# Side-chain replacements in a nanobody against an actinomycete HIT domain-containing protein

The target was a HIT domain-containing protein from Actinomycetes, or possibly one domain of it: MREDASLNSVQRENDTCYVRLDNYPAAEGHVEVVPKRHVVSFFELTPREVLDAYALLVESQAELNSTHQPDGYTIGVNEGRAAGRTIDHLHIHLVPRHDGDVADPRGGIRQVLPGPSPDEWAG

The starting binder was a nanobody (VHH): EVQLVESGGGLVQPGRSLTLSCAASGFTLSKYVTGWYRQAPGKQRELVAAIYKSVSIEADSVKGRFTISRDNAKNSIYLQMNSLRPEDTALYYCAADPISRAGLTYWGQGTQVTVSS

Predicted starting complex, target first:
């Protein structure tokens, strides 16, 4: 399922998945890998869809390395409403990261919930 | 020009083995999801196996019996088919799905596998 074409364009595709620009990017170059079949959950992907999605993530990362030269990536899925899903169609996010884009990036995904400081477990 | 050429099909008895080969030209096979499909008379084409980088998958109907592999130096993929059954009889196609804005899949001509006594 595509979003409004005036905000996005399809970047790449293969047999079962495609890549599009995120409508509300967290960082410049933020893209999403999306299955063509209407599927809501990451855990309901077929093996072919998993392989295809991985291939598109690899290709997108190679292009972003060339165009944006990020220092890292955050990759993830908001699985379920409790994890922040707002659209009932699976999106695998690929977010380019640069040194200094946040003050303390340690832990990454841990920061979606309150929890111990990185100083408590990272030393 | 992109081409995929299958070979290795034939007539074999049940329980025997066969190896299919697919040579690619005009593109680097290892950069894309590539694999094998098959179509039996009167049936829809189905995925048999696919490979990308070091990851491979096989359809449930052939898992444990068929193995896909790739030789990057020969720009080729292979399908090792063991413990062949009559229901494996089909035209087997090599396919590559190069990532492009057009989403175009490339297919070989197919190689026939017939499993019969």
């Amino acid at each position: 399922m595509r979003e409004d074409a005036s905000l996005n364009s399809v970047q790449r595709e293969n047999d079962t998945c495609y890549v599009r620009l995120d409508n509300y990017p967290a960082a410049e170059g933020h893209v999403e890998v999306v299955p063509k079949r209407h599927v809501v959950s990451f855990f309901e992907l077929t093996p072919r869809e998993v392989l295809d999605a991985y291939a598109l993530l690899v290709e997108s990362q190679a292009e972003l390395n060339s165009t944006h030269q990020p220092d890292g990536y955050t990759i993830g899925v908001n699985e379920g409403r409790a994890a922040g899903r707002t659209i009932d169609h699976l999106h695998i996010h690929l977010v380019p990261r640069h040194d200094g884009d946040v003050a303390d990036p340690r832990g990454g995904i841990r920061q979606v919930l309150p929890g111990p400081s990185p100083d408590e477990w990272a030393g | 020009e992109v081409q995929l050429v299958e070979s290795g099909g034939g007539l074999v008895q049940p329980g025997r083995s066969l190896t299919l080969s697919c040579a690619a030209s005009g593109f680097t096979l290892s950069k894309y999801v590539t694999g094998w499909y098959r179509q039996a008379p009167g049936k829809q084409r189905e995925l048999v196996a696919a490979i990308y980088k070091s990851v491979s998958i096989e359809a449930d109907s052939v898992k444990g019996r068929f193995t896909i592999s790739r030789d990057n130096a020969k720009n080729s993929i292979y399908l090792q088919m063991n413990s062949l059954r009559p229901e494996d009889t089909a035209l087997y196609y090599c396919a590559a799905d190069p990532i492009s804005r057009a989403g175009l899949t490339y297919w070989g001509q197919g190689t026939q596998v017939t499993v019969s006594s």

The site comprised a target helix, from Pro47 to Glu59, and a neighboring loop around Arg12 to Asp15. The nanobody's CDR2 lay against Leu51, Tyr54, Ala55 and Val58 of the helix, its CDR3 reached the loop, and its framework Tyr37 hydrogen-bonded to target Arg48. Numbering is sequential along each chain and follows no antibody scheme.

All structures and changes in binding were computed, and none was measured. At each step a script made replacements in the best design so far, called the parent.

1. V33D replaced a CDR1 valine that rested on target Leu51. Predicted affinity decreased, and the valine stayed. The variant could not be placed reliably, but a carboxylate beside a leucine would probably lose hydration without gaining a partner.

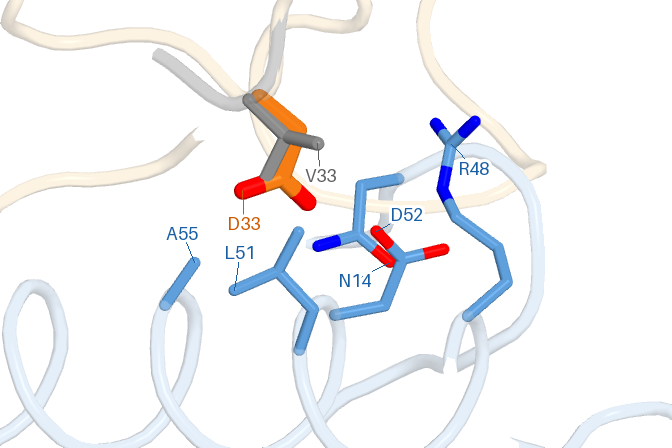
V33D overlaid on the parent's pose near target Leu51 and Asp52, with the old side chain gray, the new one orange and target residues blue. Only one of the repeated predictions is pictured each time, with dashes for its possible hydrogen bonds; some don't hold up in repeat predictions, and the text doesn't count them.

2. I99K changed a CDR3 isoleucine in contact with target Arg12, Leu56 and Glu59. The calculation disfavored it and gave no dependable structure. Any attraction to Glu59 may have been outweighed by poorer nonpolar packing and the nearness of Arg12.

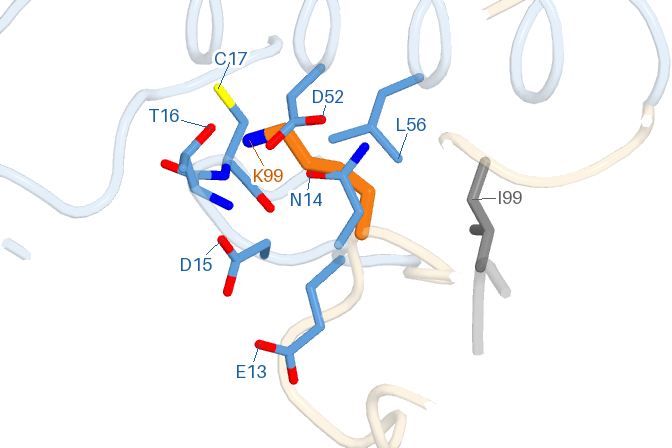
I99K overlaid on the parent's pose near target Asp15, Asp52 and Leu56.

3. A50H/Y52N/P98K/S100N altered binder Tyr52, which covered target Leu51, Tyr54, Ala55 and Val58, and three marginal contacts: Ala50 with target Arg48 and Leu51, Pro98 with Glu13, and Ser100 with Arg12 and Glu13. The set was predicted to be harmful. Its geometry was uncertain, and loss of the aromatic ring is only one possible cause.

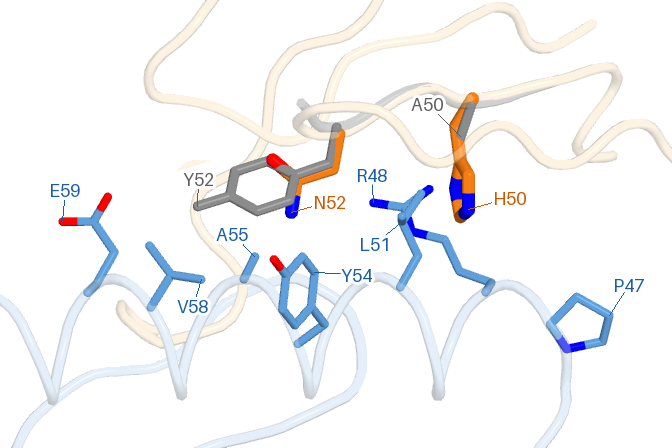
Y52N and A50H overlaid on the parent's pose near target Arg48, Leu51 and Tyr54.

4. I57A shortened a CDR2 side chain lying against target Pro47, Arg48 and Leu51. Predicted affinity fell. No reliable contacts emerged, but a methyl group presumably could not cover this end of the helix.

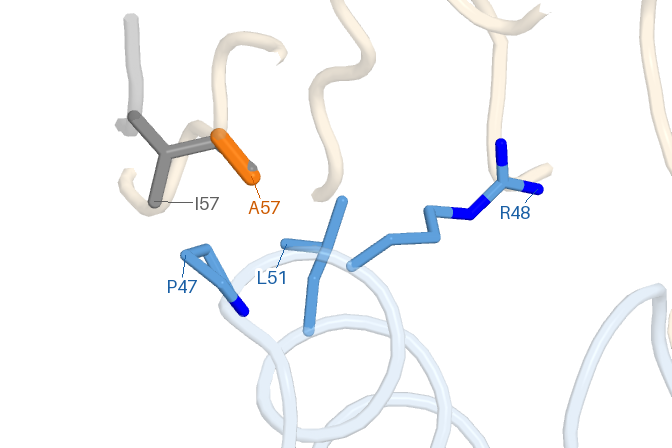
I57A beside target Pro47, Arg48 and Leu51.

5. I99W put an indole in place of the isoleucine touching target Arg12, Leu56 and Glu59. It was disfavored by the calculation, so the starting design remained the parent. The binding mode was unresolved, and the ring may have been too bulky for this space.

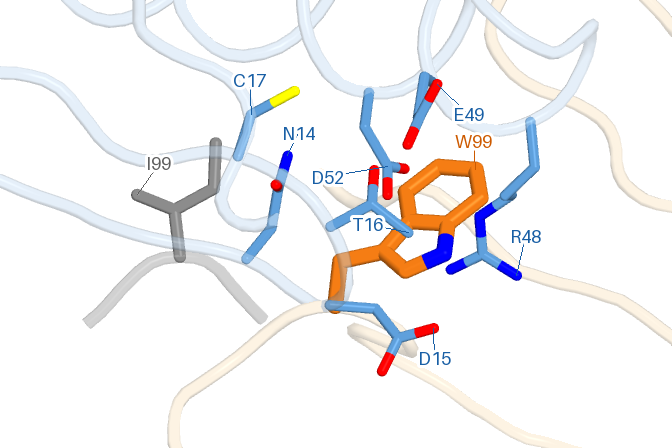
I99W overlaid on the parent's pose near target Asn14, Asp15 and Asp52.

6. Y52F/K53R/D97E/I99V made four conservative replacements. Binder Tyr52 covered the helix face, Lys53 touched target Tyr54 and Val58, and Ile99 met target Arg12, Leu56 and Glu59. Binder Asp97 formed a salt bridge with target Arg48, touched Asn14 and Asp15, and lay near the like charges of Asp15 and Asp52. Predicted affinity increased, and the variant became the parent. Phe52 and Arg53 stayed on the helix, Glu97 kept the salt bridge while clearing target Asp52, and Val99 met target Ala55 and Glu59 and made a backbone hydrogen bond to Asn14. Elsewhere, binder Val55 reached target Tyr54, Ser100 hydrogen-bonded to target Glu59, and Arg101 paired backbones with target Glu13. Less repulsion and a better seated CDR3 are plausible causes, though no single replacement can be credited.

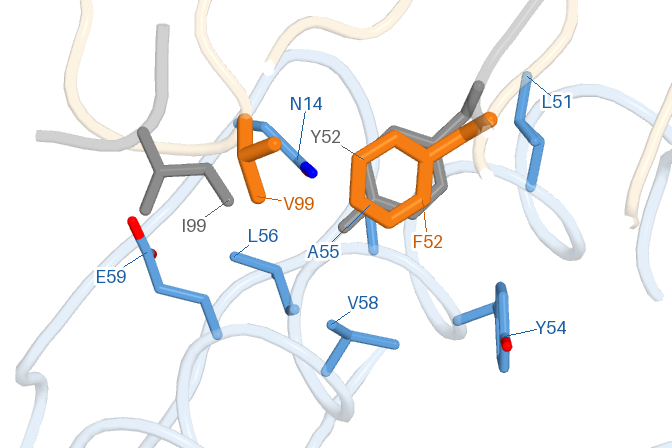
I99V and Y52F with target Asn14, Tyr54, Ala55, Val58 and Glu59.

7. S100D replaced the serine that touched target Arg12 and hydrogen-bonded to Glu59. This was predicted to be harmful. The complex was poorly defined, but repulsion between the new carboxylate and Glu59 is a reasonable inference.

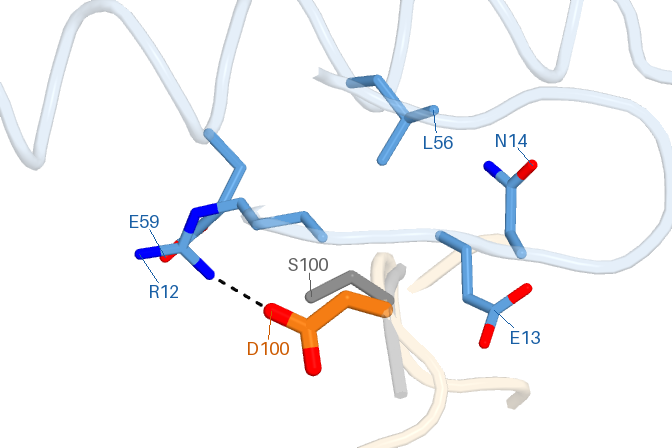
S100D near target Arg12, Glu13 and Glu59.

8. S100M exchanged the same serine, with its contacts to target Arg12 and Glu59, for a longer nonpolar residue. Predicted affinity decreased. No trustworthy structure resulted, although methionine would presumably forfeit the hydroxyl's hydrogen bond without supplying another.

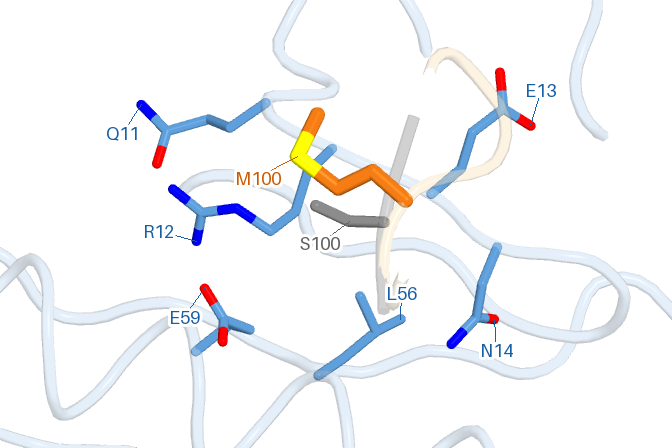
S100M near target Arg12, Leu56 and Glu59.

9. V55L lengthened a CDR2 residue resting on target Leu51 and Tyr54. The calculation favored it, and it was carried forward. Leucine kept both contacts and added target Val50, probably burying more of the helix's nonpolar surface.

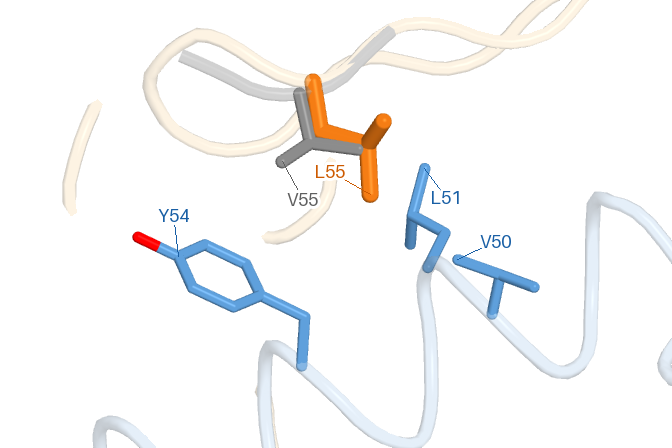
V55L against target Val50, Leu51 and Tyr54.

10. F52M/R53N/L55Q/S100T changed three CDR2 residues that together covered target Val50, Leu51, Tyr54, Ala55 and Val58, along with the serine bonded to target Glu59. Predicted affinity decreased sharply. The variant had no credible placement. Polar amides over a hydrophobic patch were a likely liability, but the four effects could not be separated.

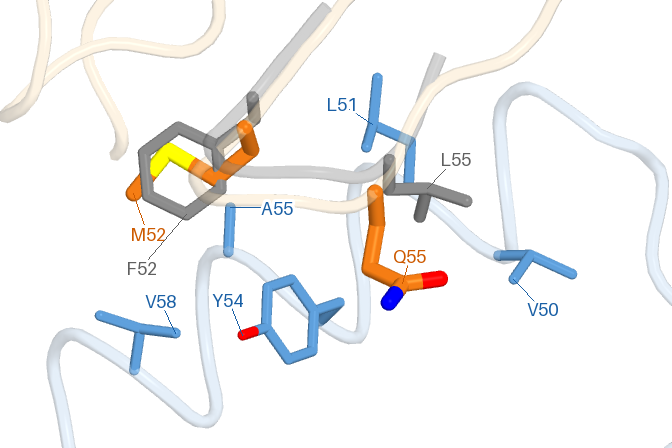
F52M and L55Q with target Val50, Leu51, Tyr54 and Val58.

11. F52W enlarged the ring seated among target Leu51, Tyr54, Ala55 and Val58. It was strongly disfavored by the calculation. New contacts could not be assigned, but a space that accommodated a six-membered ring may have been too narrow for an indole.

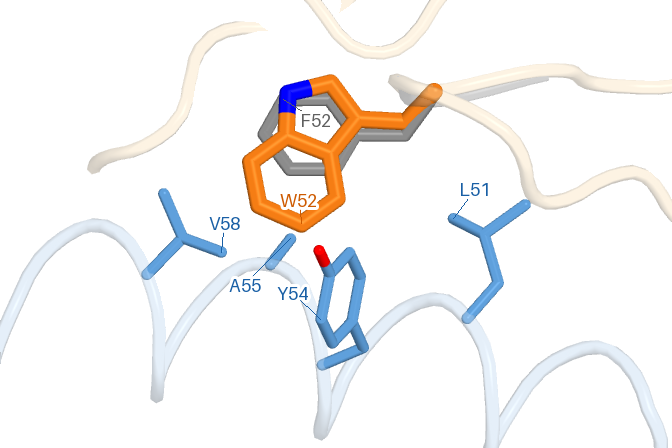
F52W overlaid on the parent's pose among target Leu51, Tyr54, Ala55 and Val58.

12. I57Y introduced an aromatic residue where isoleucine met target Pro47, Arg48 and Leu51. The predicted harm was large, and the binder's position became uncertain. A long, rigid phenol probably could not fit where the branched aliphatic chain had.

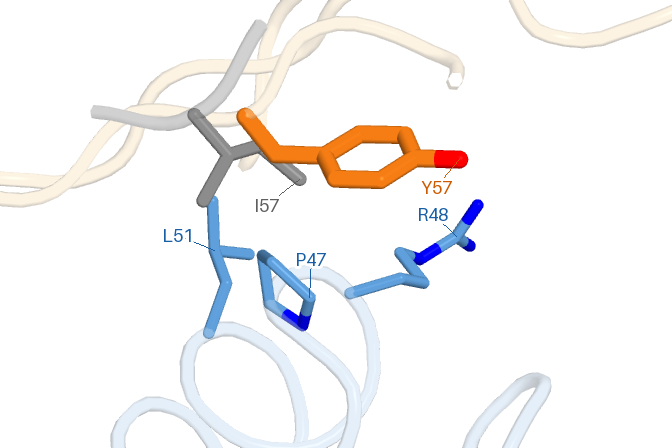
I57Y beside target Pro47, Arg48 and Leu51.

13. I57V removed one carbon from that isoleucine on target Pro47, Arg48 and Leu51. Predicted affinity declined, and isoleucine was retained. Valine still touched Pro47 and Leu51 but no longer reached Arg48. Together with the alanine and tyrosine results, this suggested a narrow tolerance of size.

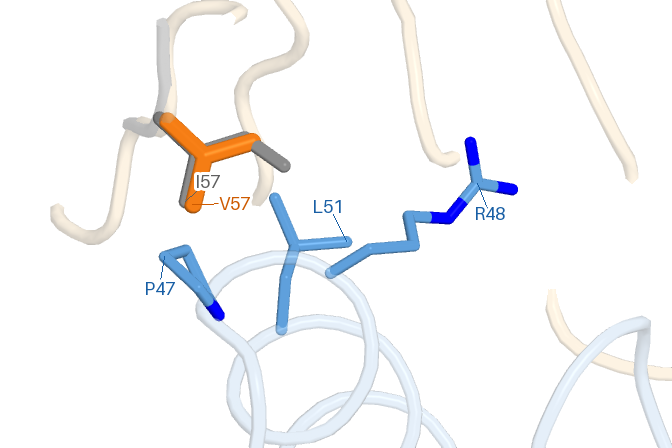
I57V beside target Pro47, Arg48 and Leu51.

14. V33I added one carbon to the CDR1 valine on target Leu51. The replacement was predicted to be helpful and entered the parent. Isoleucine touched target Ala55 as well as Leu51, apparently extending the nonpolar packing for which aspartate had been unsuited.

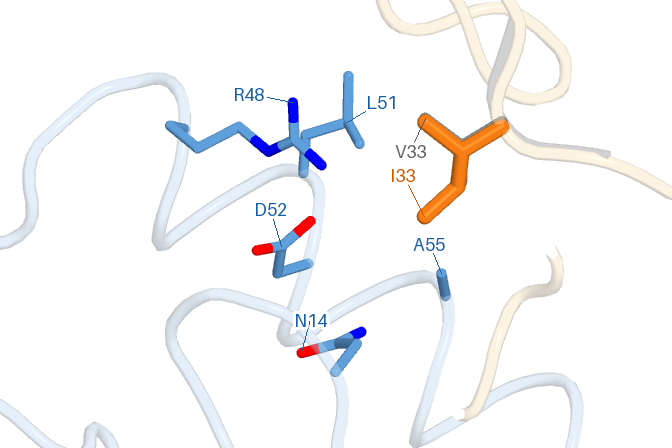
V33I near target Leu51, Asp52 and Ala55.

15. R53P replaced the arginine lying along target Tyr54 and Val58. The calculation disfavored it heavily and yielded no reliable arrangement. Proline lacks both a long chain for packing and a backbone NH, and it may also have distorted CDR2.

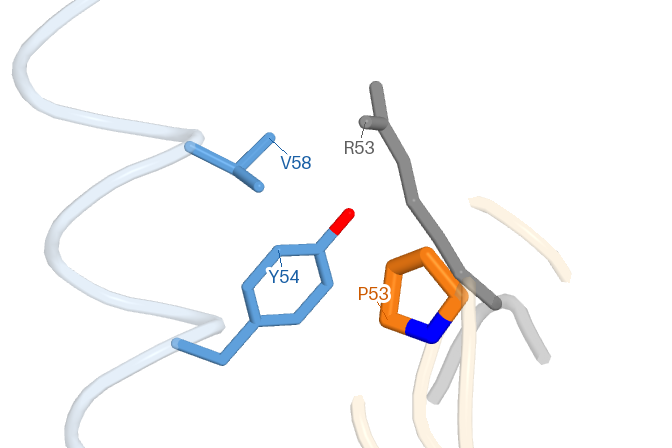
R53P overlaid on the parent's pose beside target Tyr54 and Val58.

16. V99W enlarged the valine that touched target Ala55, Leu56 and Glu59 and made a backbone hydrogen bond to Asn14. Predicted affinity decreased. Tryptophan retained only Glu59. Although binder Ile33 gained target Asp52, Ser100 lost its contacts with target Arg12 and Glu59, and Arg101 its backbone bond to target Glu13. The bulky ring seemed to displace its CDR3 neighbors, consistent with step 5.

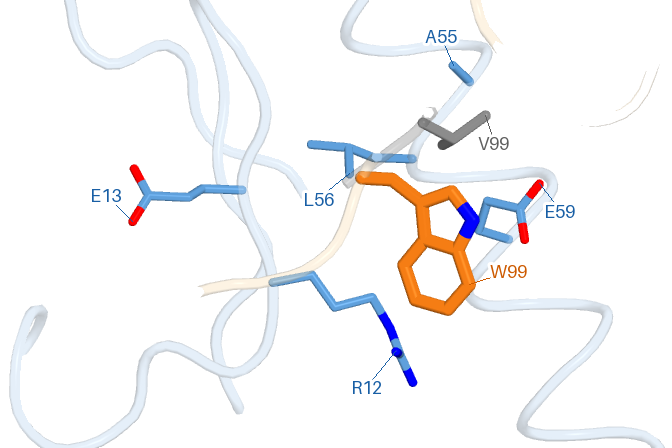
V99W with target Arg12, Glu13, Ala55, Leu56 and Glu59.

17. F52L/R53Y/I57M/V99A altered three CDR2 residues spanning the target helix from Pro47 to Val58, and the valine on target Ala55, Leu56 and Glu59. The combination was predicted to be very harmful. Binder Leu52 lost target Val58, Met57 lost Arg48 and Ala99 lost Leu56, whereas Tyr53 kept the arginine's partners. Several small packing losses may have added up, but none was tested alone.

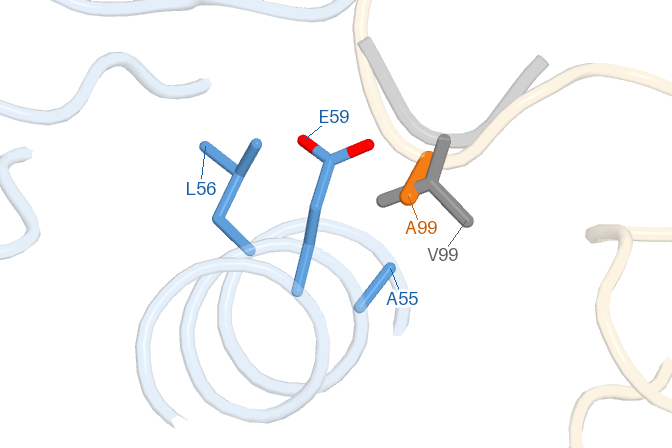
V99A beside target Ala55, Leu56 and Glu59.

18. S100Y placed a phenol where serine touched target Arg12 and hydrogen-bonded to Glu59. Predicted affinity was essentially unchanged, and the parent was kept. Tyrosine lay against target Arg12, Leu56, Glu59 and Glu63 and hydrogen-bonded to Glu63 instead, while binder Val99 lost its bond to target Asn14. Gains and losses apparently canceled.

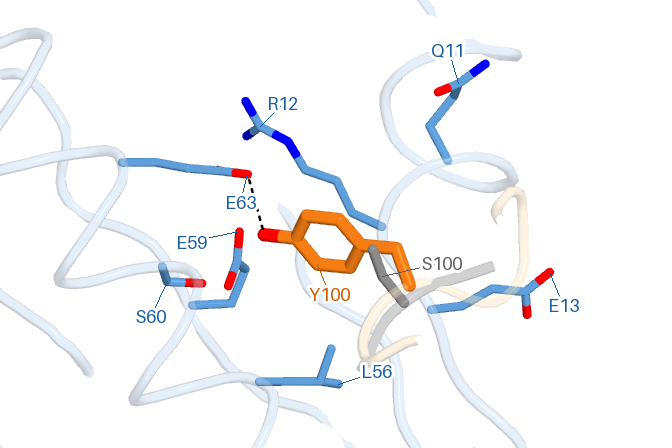
S100Y with target Arg12, Leu56, Glu59 and Glu63.

19. P98H replaced a CDR3 proline that had no persistent contact with the target. Predicted affinity increased, and the replacement was kept. Histidine only grazed target Asn14 and Glu59, but binder Ser100 and Ala102 gained backbone-to-backbone hydrogen bonds with target Glu13, against which Ala102 also packed. Binder Arg101 gave up its packing on target Glu13, a salt bridge with Asp15 and a like-charge approach to Lys36. The benefit was probably indirect, with removal of the proline letting CDR3 settle along the target loop.

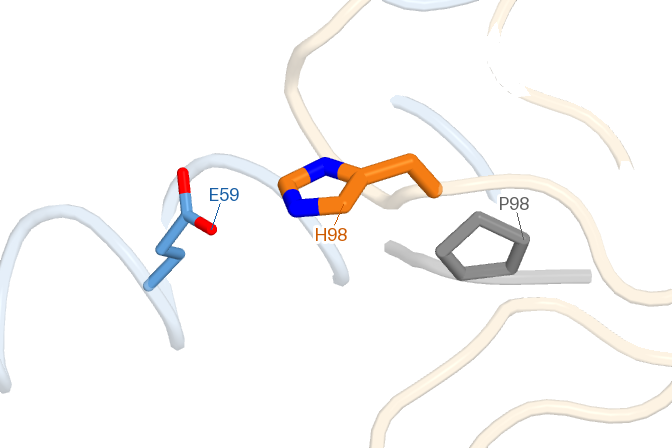
P98H near target Glu59.

The best design came from step 19 and carried V33I/Y52F/K53R/V55L/D97E/P98H/I99V. The calculation favored it far above the start and modelled its interface with confidence.

Its sequence was: EVQLVESGGGLVQPGRSLTLSCAASGFTLSKYITGWYRQAPGKQRELVAAIFRSLSIEADSVKGRFTISRDNAKNSIYLQMNSLRPEDTALYYCAAEHVSRAGLTYWGQGTQVTVSS

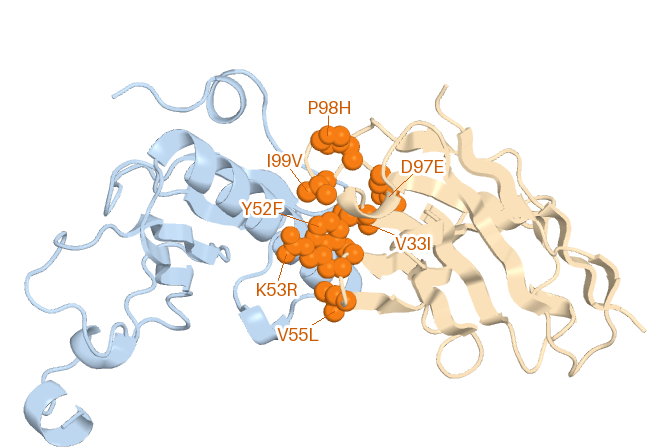
The final complex, with the target pale blue, the binder pale orange and side chains that differ from the start as orange spheres.

The predictions favored a binder that covered the target helix with closely fitted nonpolar side chains: isoleucine at binder positions 33 and 57, phenylalanine at 52 and leucine at 55, with Arg53 lying along target Tyr54 and Val58. In the favored design, binder Tyr37 and Glu97 held target Arg48 by a hydrogen bond and a salt bridge. CDR3 did best with histidine in place of proline at 98, a compact valine at 99 and a hydrogen-bonding hydroxyl at 100, while the backbone of residues 100 to 102 paired with target Glu13.

The calculation disfavored aspartate at binder positions 33 and 100, methionine at 100, lysine at 99, tryptophan at 52 or 99, proline at 53, and smaller or aromatic residues at 57. On this surface, predicted binding benefited from one added carbon where further nonpolar contact was within reach, and suffered when large rings were placed at positions already well packed.